# Substitutions in a minibinder against a predicted kinase from Actinomycetes

The target is a predicted kinase from Actinomycetes.

Target sequence: MPALVITRGLPGSGKTTYAKRWVAEDPERRFRVNRDDLRAMGHGGRAGVRWQEDAVTTAQKAQVLALLRAGLSVIADDTNLPDASVEQWRQLAEQAGAHLVAVDLREVPVETCIARDAARGAGGGRLVGGDVIRRIADEGRCRVLDAA

Starting binder sequence: MKKLAELILKKLKKNQGKLSEEQKLKIVDSVIEVLKKPAPNPPIDANVFVKGNKITIEIPGEPKYTIWYKLD

Here is the predicted structure of the unmutated complex.
Amino acid sequence: MPALVITRGLPGSGKTTYAKRWVAEDPERRFRVNRDDLRAMGHGGRAGVRWQEDAVTTAQKAQVLALLRAGLSVIADDTNLPDASVEQWRQLAEQAGAHLVAVDLREVPVETCIARDAARGAGGGRLVGGDVIRRIADEGRCRVLDAA
Amino acid sequence: MKKLAELILKKLKKNQGKLSEEQKLKIVDSVIEVLKKPAPNPPIDANVFVKGNKITIEIPGEPKYTIWYKLD
Repeated sequence: MPALVITRGLPGSGKTTYAKRWVAEDPERRFRVNRDDLRAMGHGGRAGVRWQEDAVTTAQKAQVLALLRAGLSVIADDTNLPDASVEQWRQLAEQAGAHLVAVDLREVPVETCIARDAARGAGGGRLVGGDVIRRIADEGRCRVLDAA
Repeated sequence: MKKLAELILKKLKKNQGKLSEEQKLKIVDSVIEVLKKPAPNPPIDANVFVKGNKITIEIPGEPKYTIWYKLD
């Protein structure tokens, strides 16, 4: 039975490192999807306007459903901090006849996430920024902007 | 992963008596397949909790895992 795996955690918590390693352990049967990569591919990488975010969501859900129905296990490598996001993934997993697995990285301290984000930016990768990460952490119980 | 599989099965037997043995084994196999790694031997002292269709797994040094399992 295929599984839908989701990461939960702040930017810089190690979500992408976990997700890429998980796929590499069985690349013939595991697949990673990610909102930032869809933004970059679909419209050049800008986050922000509602219709573009809706299109990214539509594309991601379509990818995940089709891949699960094809018998692959899929990891959605995103922050997935709101409980509502988890419930949406649970409903999609049920629709596909798959288990839902949450990989919870929320216990990684905020200062560790900020330091890892800064190191990633210094190495040429995506930089979210400490102020944004702190705001996400302070607001994380009720609502989270997907900055990863 | 054998030790984690045995622990999950034990908790399913204790907490989900209404499920058949076949259903419990299928759930265990599915969870282990998702969590499997190329290198063997999971850490000792994993904590496993089962309630409803939800399994929570805590392994020192790893992320917490929550699984909402699906029956066929």

All structures and binding outcomes below come from computation, and none has been measured.

## Round 1: W68I and Y69N

The predicted effect of W68I and Y69N is weaker binding, so the starting design remains the baseline, the best design so far. In the binder's third strand, Trp68 packs against target Val86, Arg90, Leu100 and Ala102. Isoleucine keeps the backbone hydrogen bond to Leu100 but no longer reaches Val86 or Ala102, while binder Asn69 only grazes target His99. Both smaller side chains may cover too little surface.

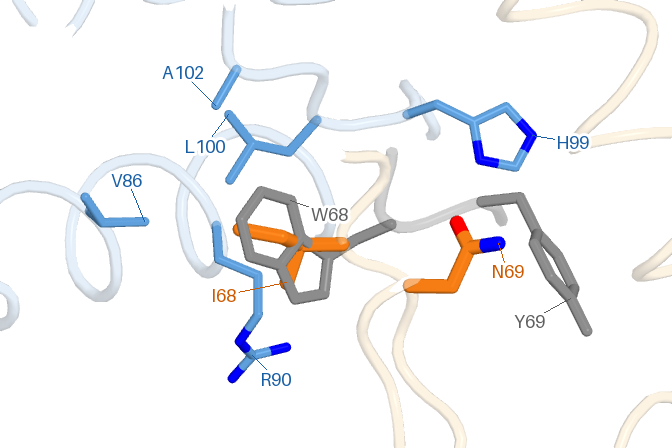
W68I and Y69N near target Val86, Arg90, His99, Leu100 and Ala102, with old side chains gray, new ones orange and target residues blue. Only one of the repeated predictions is pictured each time, with dashes for its possible hydrogen bonds; a bond that most other predictions lack is treated as absent in the text.

## Round 2: P63K and K64I

Relative to the baseline, P63K and K64I lower predicted affinity and are dropped. Binder Pro63, just before the third strand, rests on target Tyr18, Val103 and Leu105, and lysine there misses Val103. Binder Ile64 retains the backbone bond to target Asp104 but loses the packing against it. Either loss could contribute.

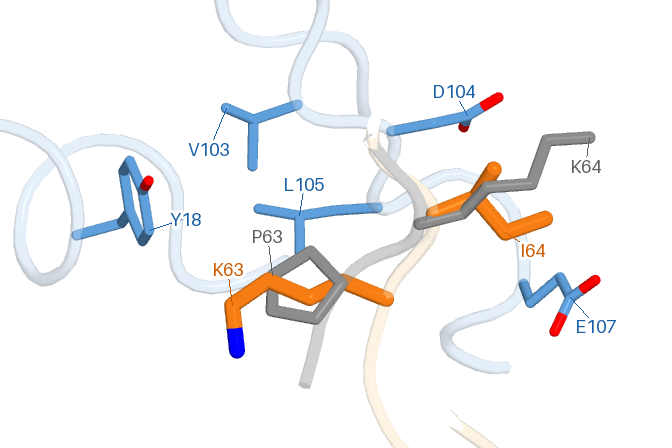
P63K and K64I beside target Tyr18, Val103, Asp104, Leu105 and Glu107.

## Round 3: V34R and Y65V

When V34R and Y65V enter the binder, predicted affinity falls, and neither is kept. Arg34, in the binder's second helix, hydrogen-bonds to target His99, but the backbone bond to target Trp22 disappears. The pose shifts, and binder Glu33 loses its bonds to target Arg29 and Arg30. Binder Val65 hardly reaches target Val103, where tyrosine packed, suggesting it is too short.

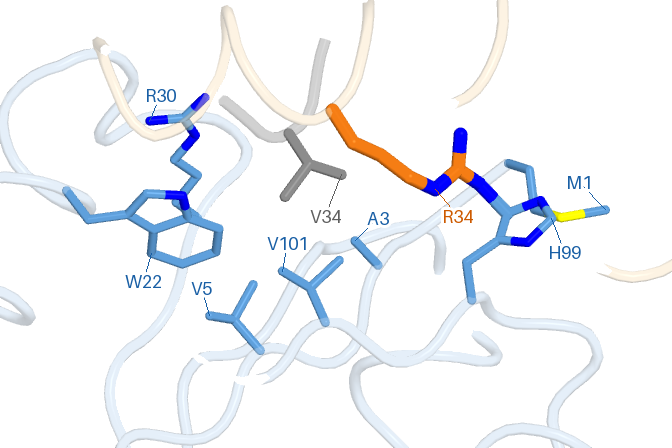
V34R among target Met1, Ala3, Val5, Trp22, Arg30, His99 and Val101.

## Round 4: K64F

K64F is expected to weaken binding and is discarded. The binder's backbone still bonds to target Asp104, but the new ring packs on target Glu107 instead. Lysine's positive charge probably suits these acidic neighbors better.

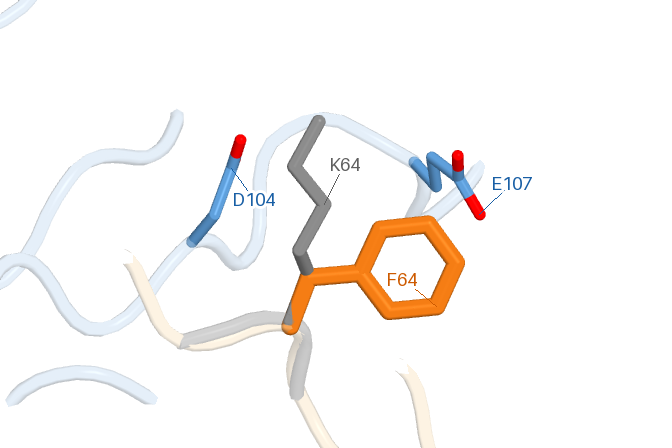
K64F beside target Asp104 and Glu107.

## Round 5: K37R and P63R

K37R and P63R keep predicted affinity near the baseline, which stands. Binder Arg37 only brushes target Glu25, where lysine packed. Binder Arg63 holds target Tyr18 and Val103 but lets go of Leu105, so proline appears replaceable here.

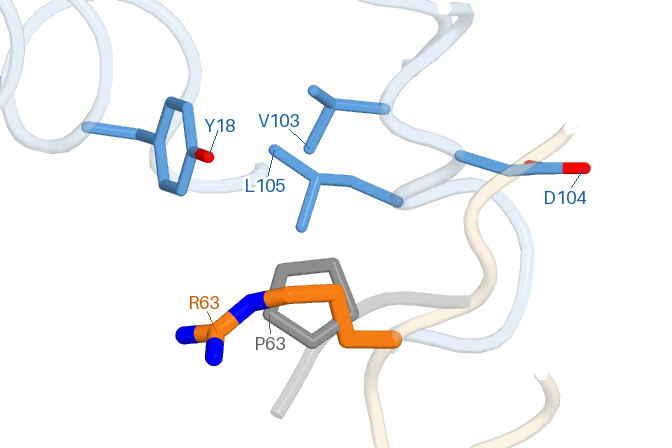
P63R near target Tyr18, Val103, Asp104 and Leu105.

## Round 6: K64G and I67T

With K64G and I67T, modelled affinity falls sharply, and the pair is rejected. No reliable pose emerges, so new contacts are unknown. Glycine may loosen the binder strand where it pairs with target Asp104, and threonine offers target Val101 less nonpolar surface than isoleucine did.

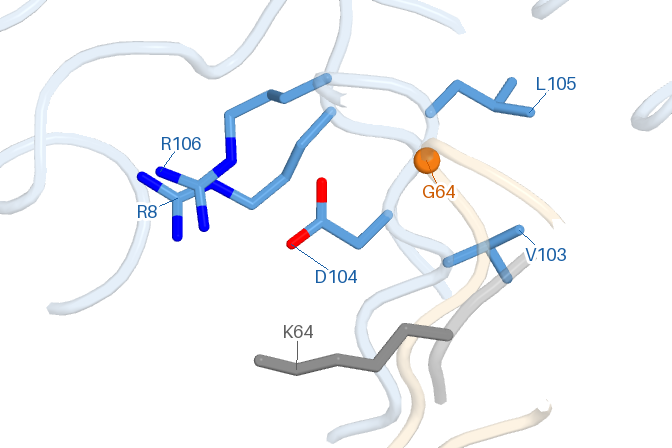
K64G laid onto the earlier pose, near target Arg8, Val103, Asp104, Leu105 and Arg106.

## Round 7: E33Y and K64Y

The computed result of E33Y and K64Y is weaker binding, and the baseline is unchanged. Binder Tyr33 replaces an unfavorable like-charge approach to target Asp26 with a hydrogen bond, but forfeits the salt bridge to target Arg29. Binder Tyr64 hydrogen-bonds to target Glu107 and reaches Leu145. These additions may not repay the lost charge pairing.

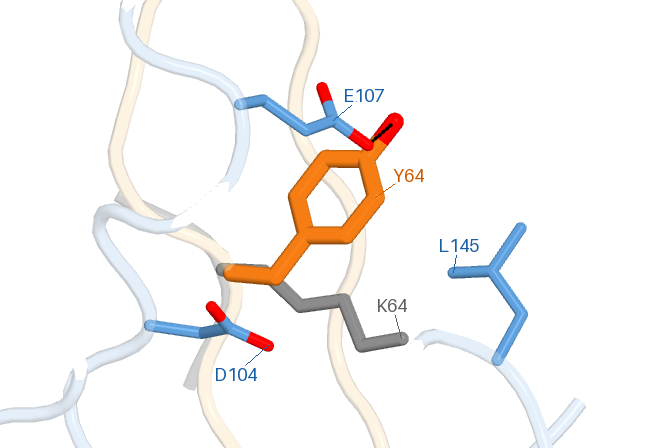
K64Y near target Asp104, Glu107 and Leu145.

## Round 8: S30F and K37E

Against the baseline, S30F and K37E raise predicted affinity, and both are carried forward. In the binder's second helix, Ser30 hydrogen-bonds to target His99, whereas phenylalanine packs on Ala3, His99 and Val101. Binder Glu37 scarcely meets target Glu25. Binder Val34, Tyr65 and Lys70 gain packing on target Trp22, Tyr18 and Met1, respectively. Added nonpolar contact is a plausible cause, though neither substitution is tested alone.

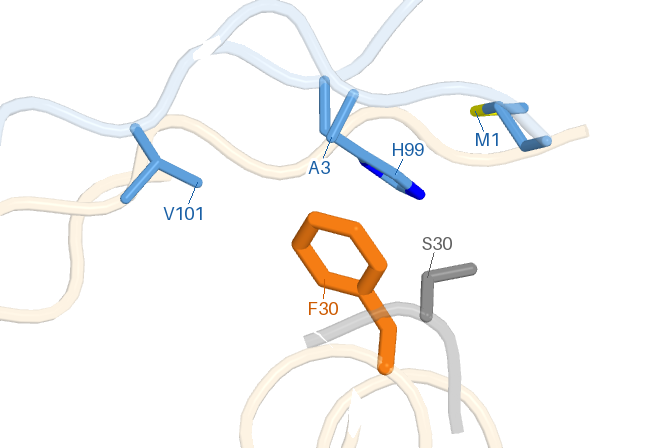
S30F beside target Met1, Ala3, His99 and Val101.

## Round 9: D72H

When D72H enters the new baseline, predicted affinity drops steeply, and it is not retained. The binder's terminal histidine packs on target Met1, which aspartate hardly reached. Binder Lys70 loses Met1 and binder Val34 loses target Trp22, but these small changes do not explain so large a drop.

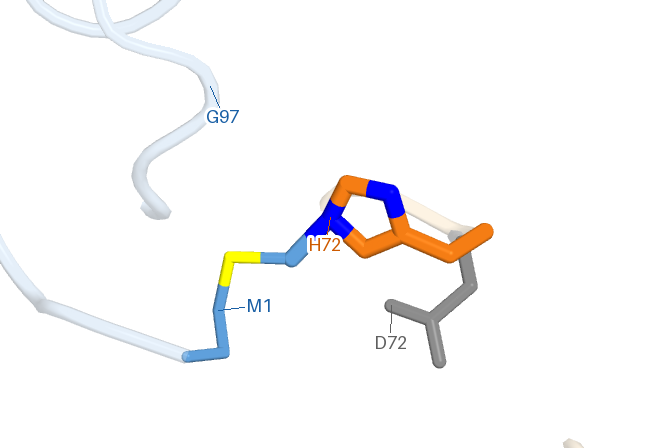
D72H near target Met1 and Gly97.

## Round 10: L35W and D72Y

L35W and D72Y are expected to weaken binding and are set aside. Neither new side chain touches the target consistently. Binder Val34 stops packing on target Trp22 and Val101, so the effect may be indirect, through the seating of the helix.

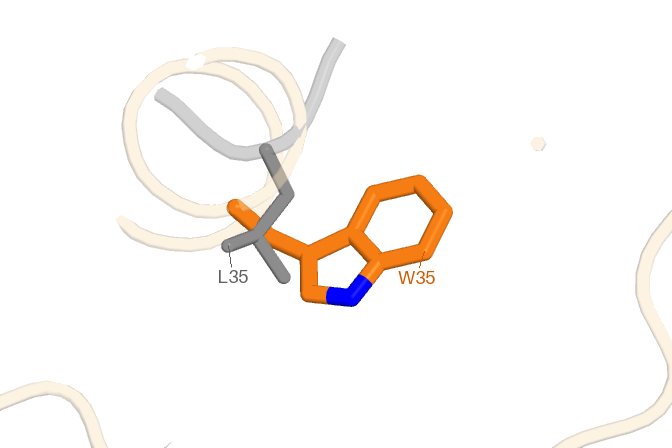
L35W, with the old binder laid onto the new pose and no target residue close enough to draw.

## Round 11: F30Y

F30Y lowers predicted affinity from the baseline, so phenylalanine stays. The tyrosine hydrogen-bonds to target His99 but gives up Ala3 and Val101. The pose shifts, separating binder Val34 from target Trp22. The added hydroxyl seems to favor a polar contact at the expense of more useful packing.

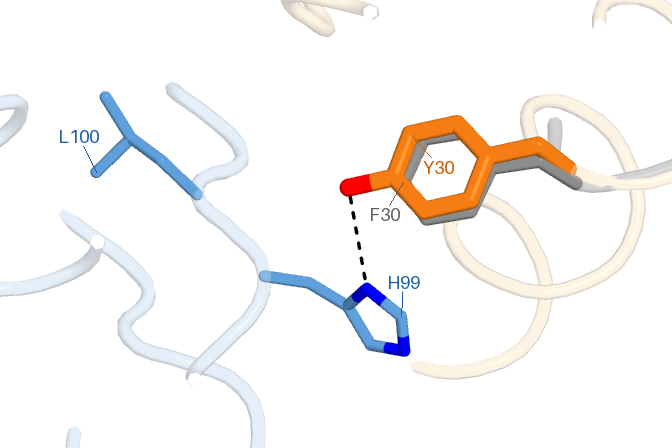
F30Y near target His99 and Leu100, with the old binder laid onto the new pose.

## Round 12: F30W and E33P

With F30W and E33P, modelled affinity falls greatly, and both are dropped. Binder Trp30 lies on target Met1 and His99, leaving Ala3 and Val101. Binder Pro33 keeps a backbone bond to target Arg30 but cannot form the salt bridge that glutamate makes with it in this baseline. Proline may also distort the helix.

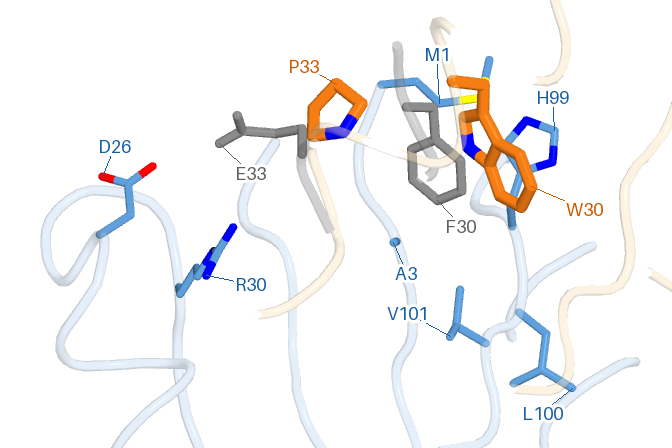
F30W and E33P among target Met1, Ala3, Asp26, Arg30, His99, Leu100 and Val101.

## Round 13: F30L and Y69F

The predicted effect of F30L and Y69F is much weaker binding, and neither is adopted. Binder Leu30 retains only target His99, perhaps because it cannot span the patch that phenylalanine covers. Binder position 69, already marginal against His99, loses steady contact.

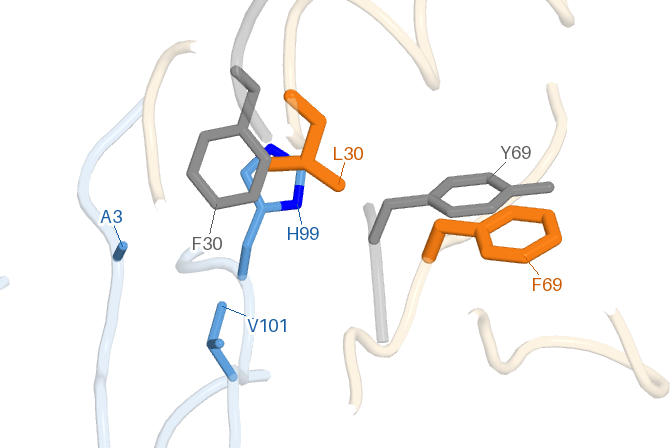
F30L and Y69F near target Ala3, His99 and Val101.

## Round 14: W68P

Compared with the baseline, W68P greatly lowers predicted affinity and is rejected. The variant cannot be placed with confidence. Proline lacks the amide hydrogen used in strand pairing, which probably disrupts the backbone bond to target Leu100. It also removes the large ring covering target Val86 and Ala102.

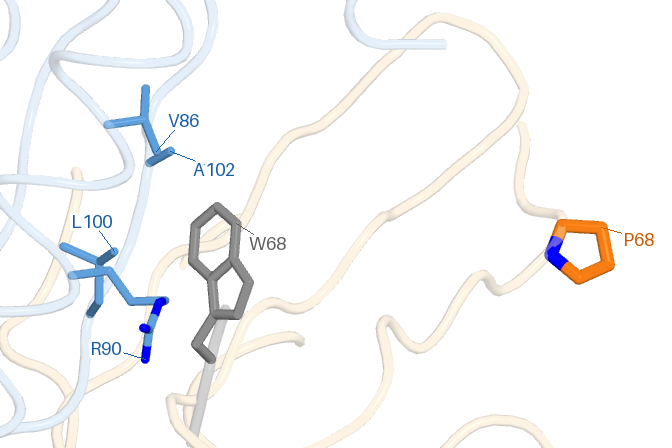
W68P laid onto the earlier pose, near target Val86, Arg90, Leu100 and Ala102.

## Round 15: F30L and Y65D

When F30L and Y65D are introduced, predicted affinity falls steeply, and the baseline stands. No dependable pose results. Aspartate would put a charge where binder Tyr65 packs on target Tyr18 and Val103. However, F30L also accompanies the large drop in round 13, so Y65D cannot be singled out.

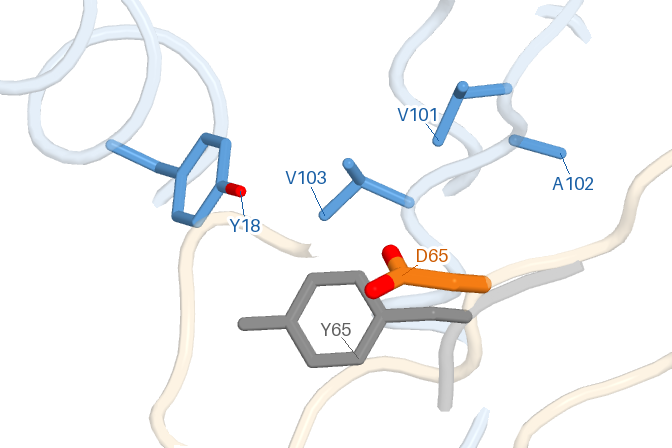
Y65D near target Tyr18, Val101, Ala102 and Val103.

## Round 16: K70N

K70N is expected to leave binding about the same, and lysine is retained. In the binder's terminal loop, asparagine preserves the backbone hydrogen bond to target His99 but sheds packing on Met1, Gly97 and Ala98. That packing appears to contribute little.

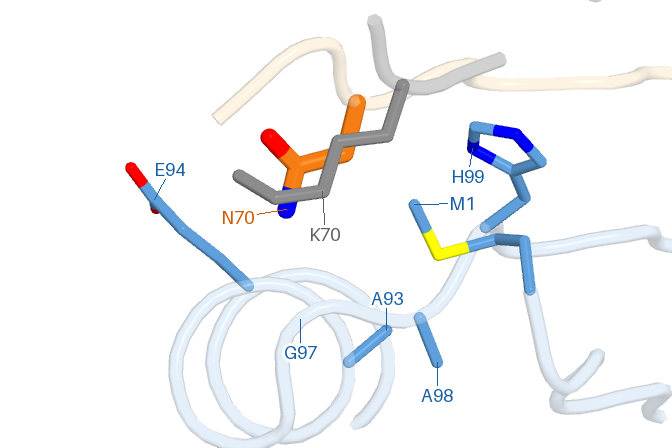
K70N near target Met1, Ala93, Glu94, Gly97, Ala98 and His99.

## Round 17: P38L

P38L raises predicted affinity above the baseline and is carried forward. Binder Pro38, in the second helix, has no steady contact, whereas leucine packs on target Val5 and Val101 and makes a backbone hydrogen bond to Tyr18. The pose shifts: binder Glu37 gains backbone bonds to target Trp22 and Arg30, while binder Phe30 leaves target Ala3 and Val101. Leucine likely anchors the helix on the nonpolar valines.

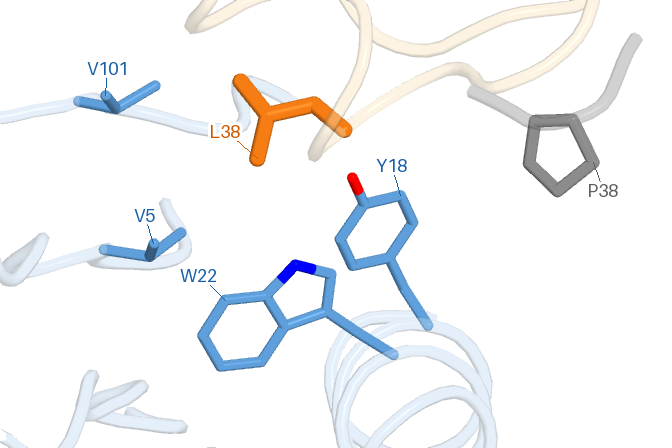
P38L among target Val5, Tyr18, Trp22 and Val101, with the old binder laid onto the new pose.

## Round 18: E37R and L38E

With E37R and L38E, modelled affinity drops sharply, and neither is kept. Binder Arg37 loses glutamate's salt bridge to target Arg30 and its backbone bond to target Trp22. Binder Glu38 hydrogen-bonds to Trp22 but abandons target Val5 and Val101. Both charges seem poorly matched to their surroundings.

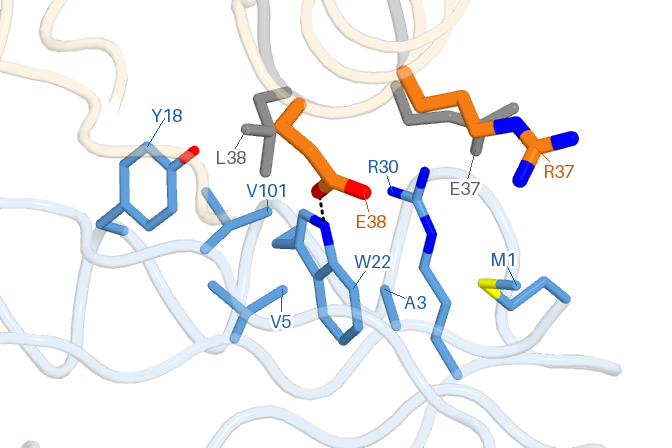
L38E and E37R among target Met1, Ala3, Val5, Tyr18, Trp22, Arg30 and Val101.

## The resulting design and the target's preferences

The best design carries S30F, K37E and P38L. It is predicted to bind far better than the starting design, with a confidently modelled interface.

Final binder sequence: MKKLAELILKKLKKNQGKLSEEQKLKIVDFVIEVLKELAPNPPIDANVFVKGNKITIEIPGEPKYTIWYKLD

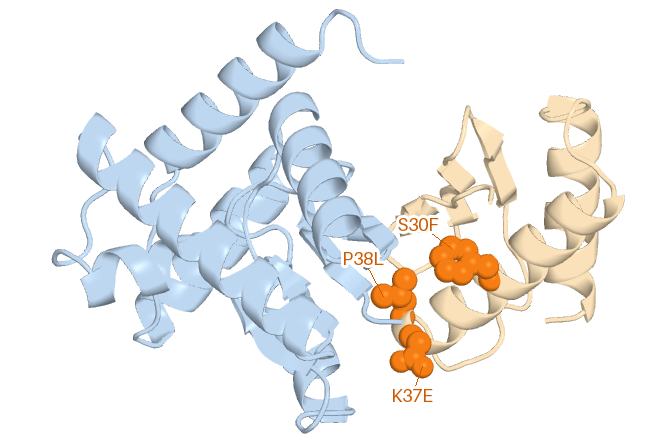
The final complex, with the target pale blue, the binder pale orange and side chains that differ from the start as orange spheres.

The predictions favor a binder strand whose positions 64, 66 and 68 pair through the backbone with target Asp104, Ala102 and Leu100. Along it, they favor Lys64 beside target Glu107, Tyr65 on target Tyr18 and Val103, a nonpolar Ile67 on target Val101, and a broad Trp68 reaching target Val86 and Arg90. On the binder's helix, they favor Phe30 against target His99, a small nonpolar Val34, an acidic Glu37 facing target Arg30, and Leu38 on target Val5 and Val101. Binder positions 63 and 70 tolerate some change, although several other preferences rest only on paired substitutions.

The predictions disfavor proline or glycine in the binder's pairing strand, aromatic rings at position 64, replacement of Phe30 or Asp72, and charges on the target's nonpolar patches. Extra hydrogen bonds bring no predicted gain in the variants where they displace nonpolar packing.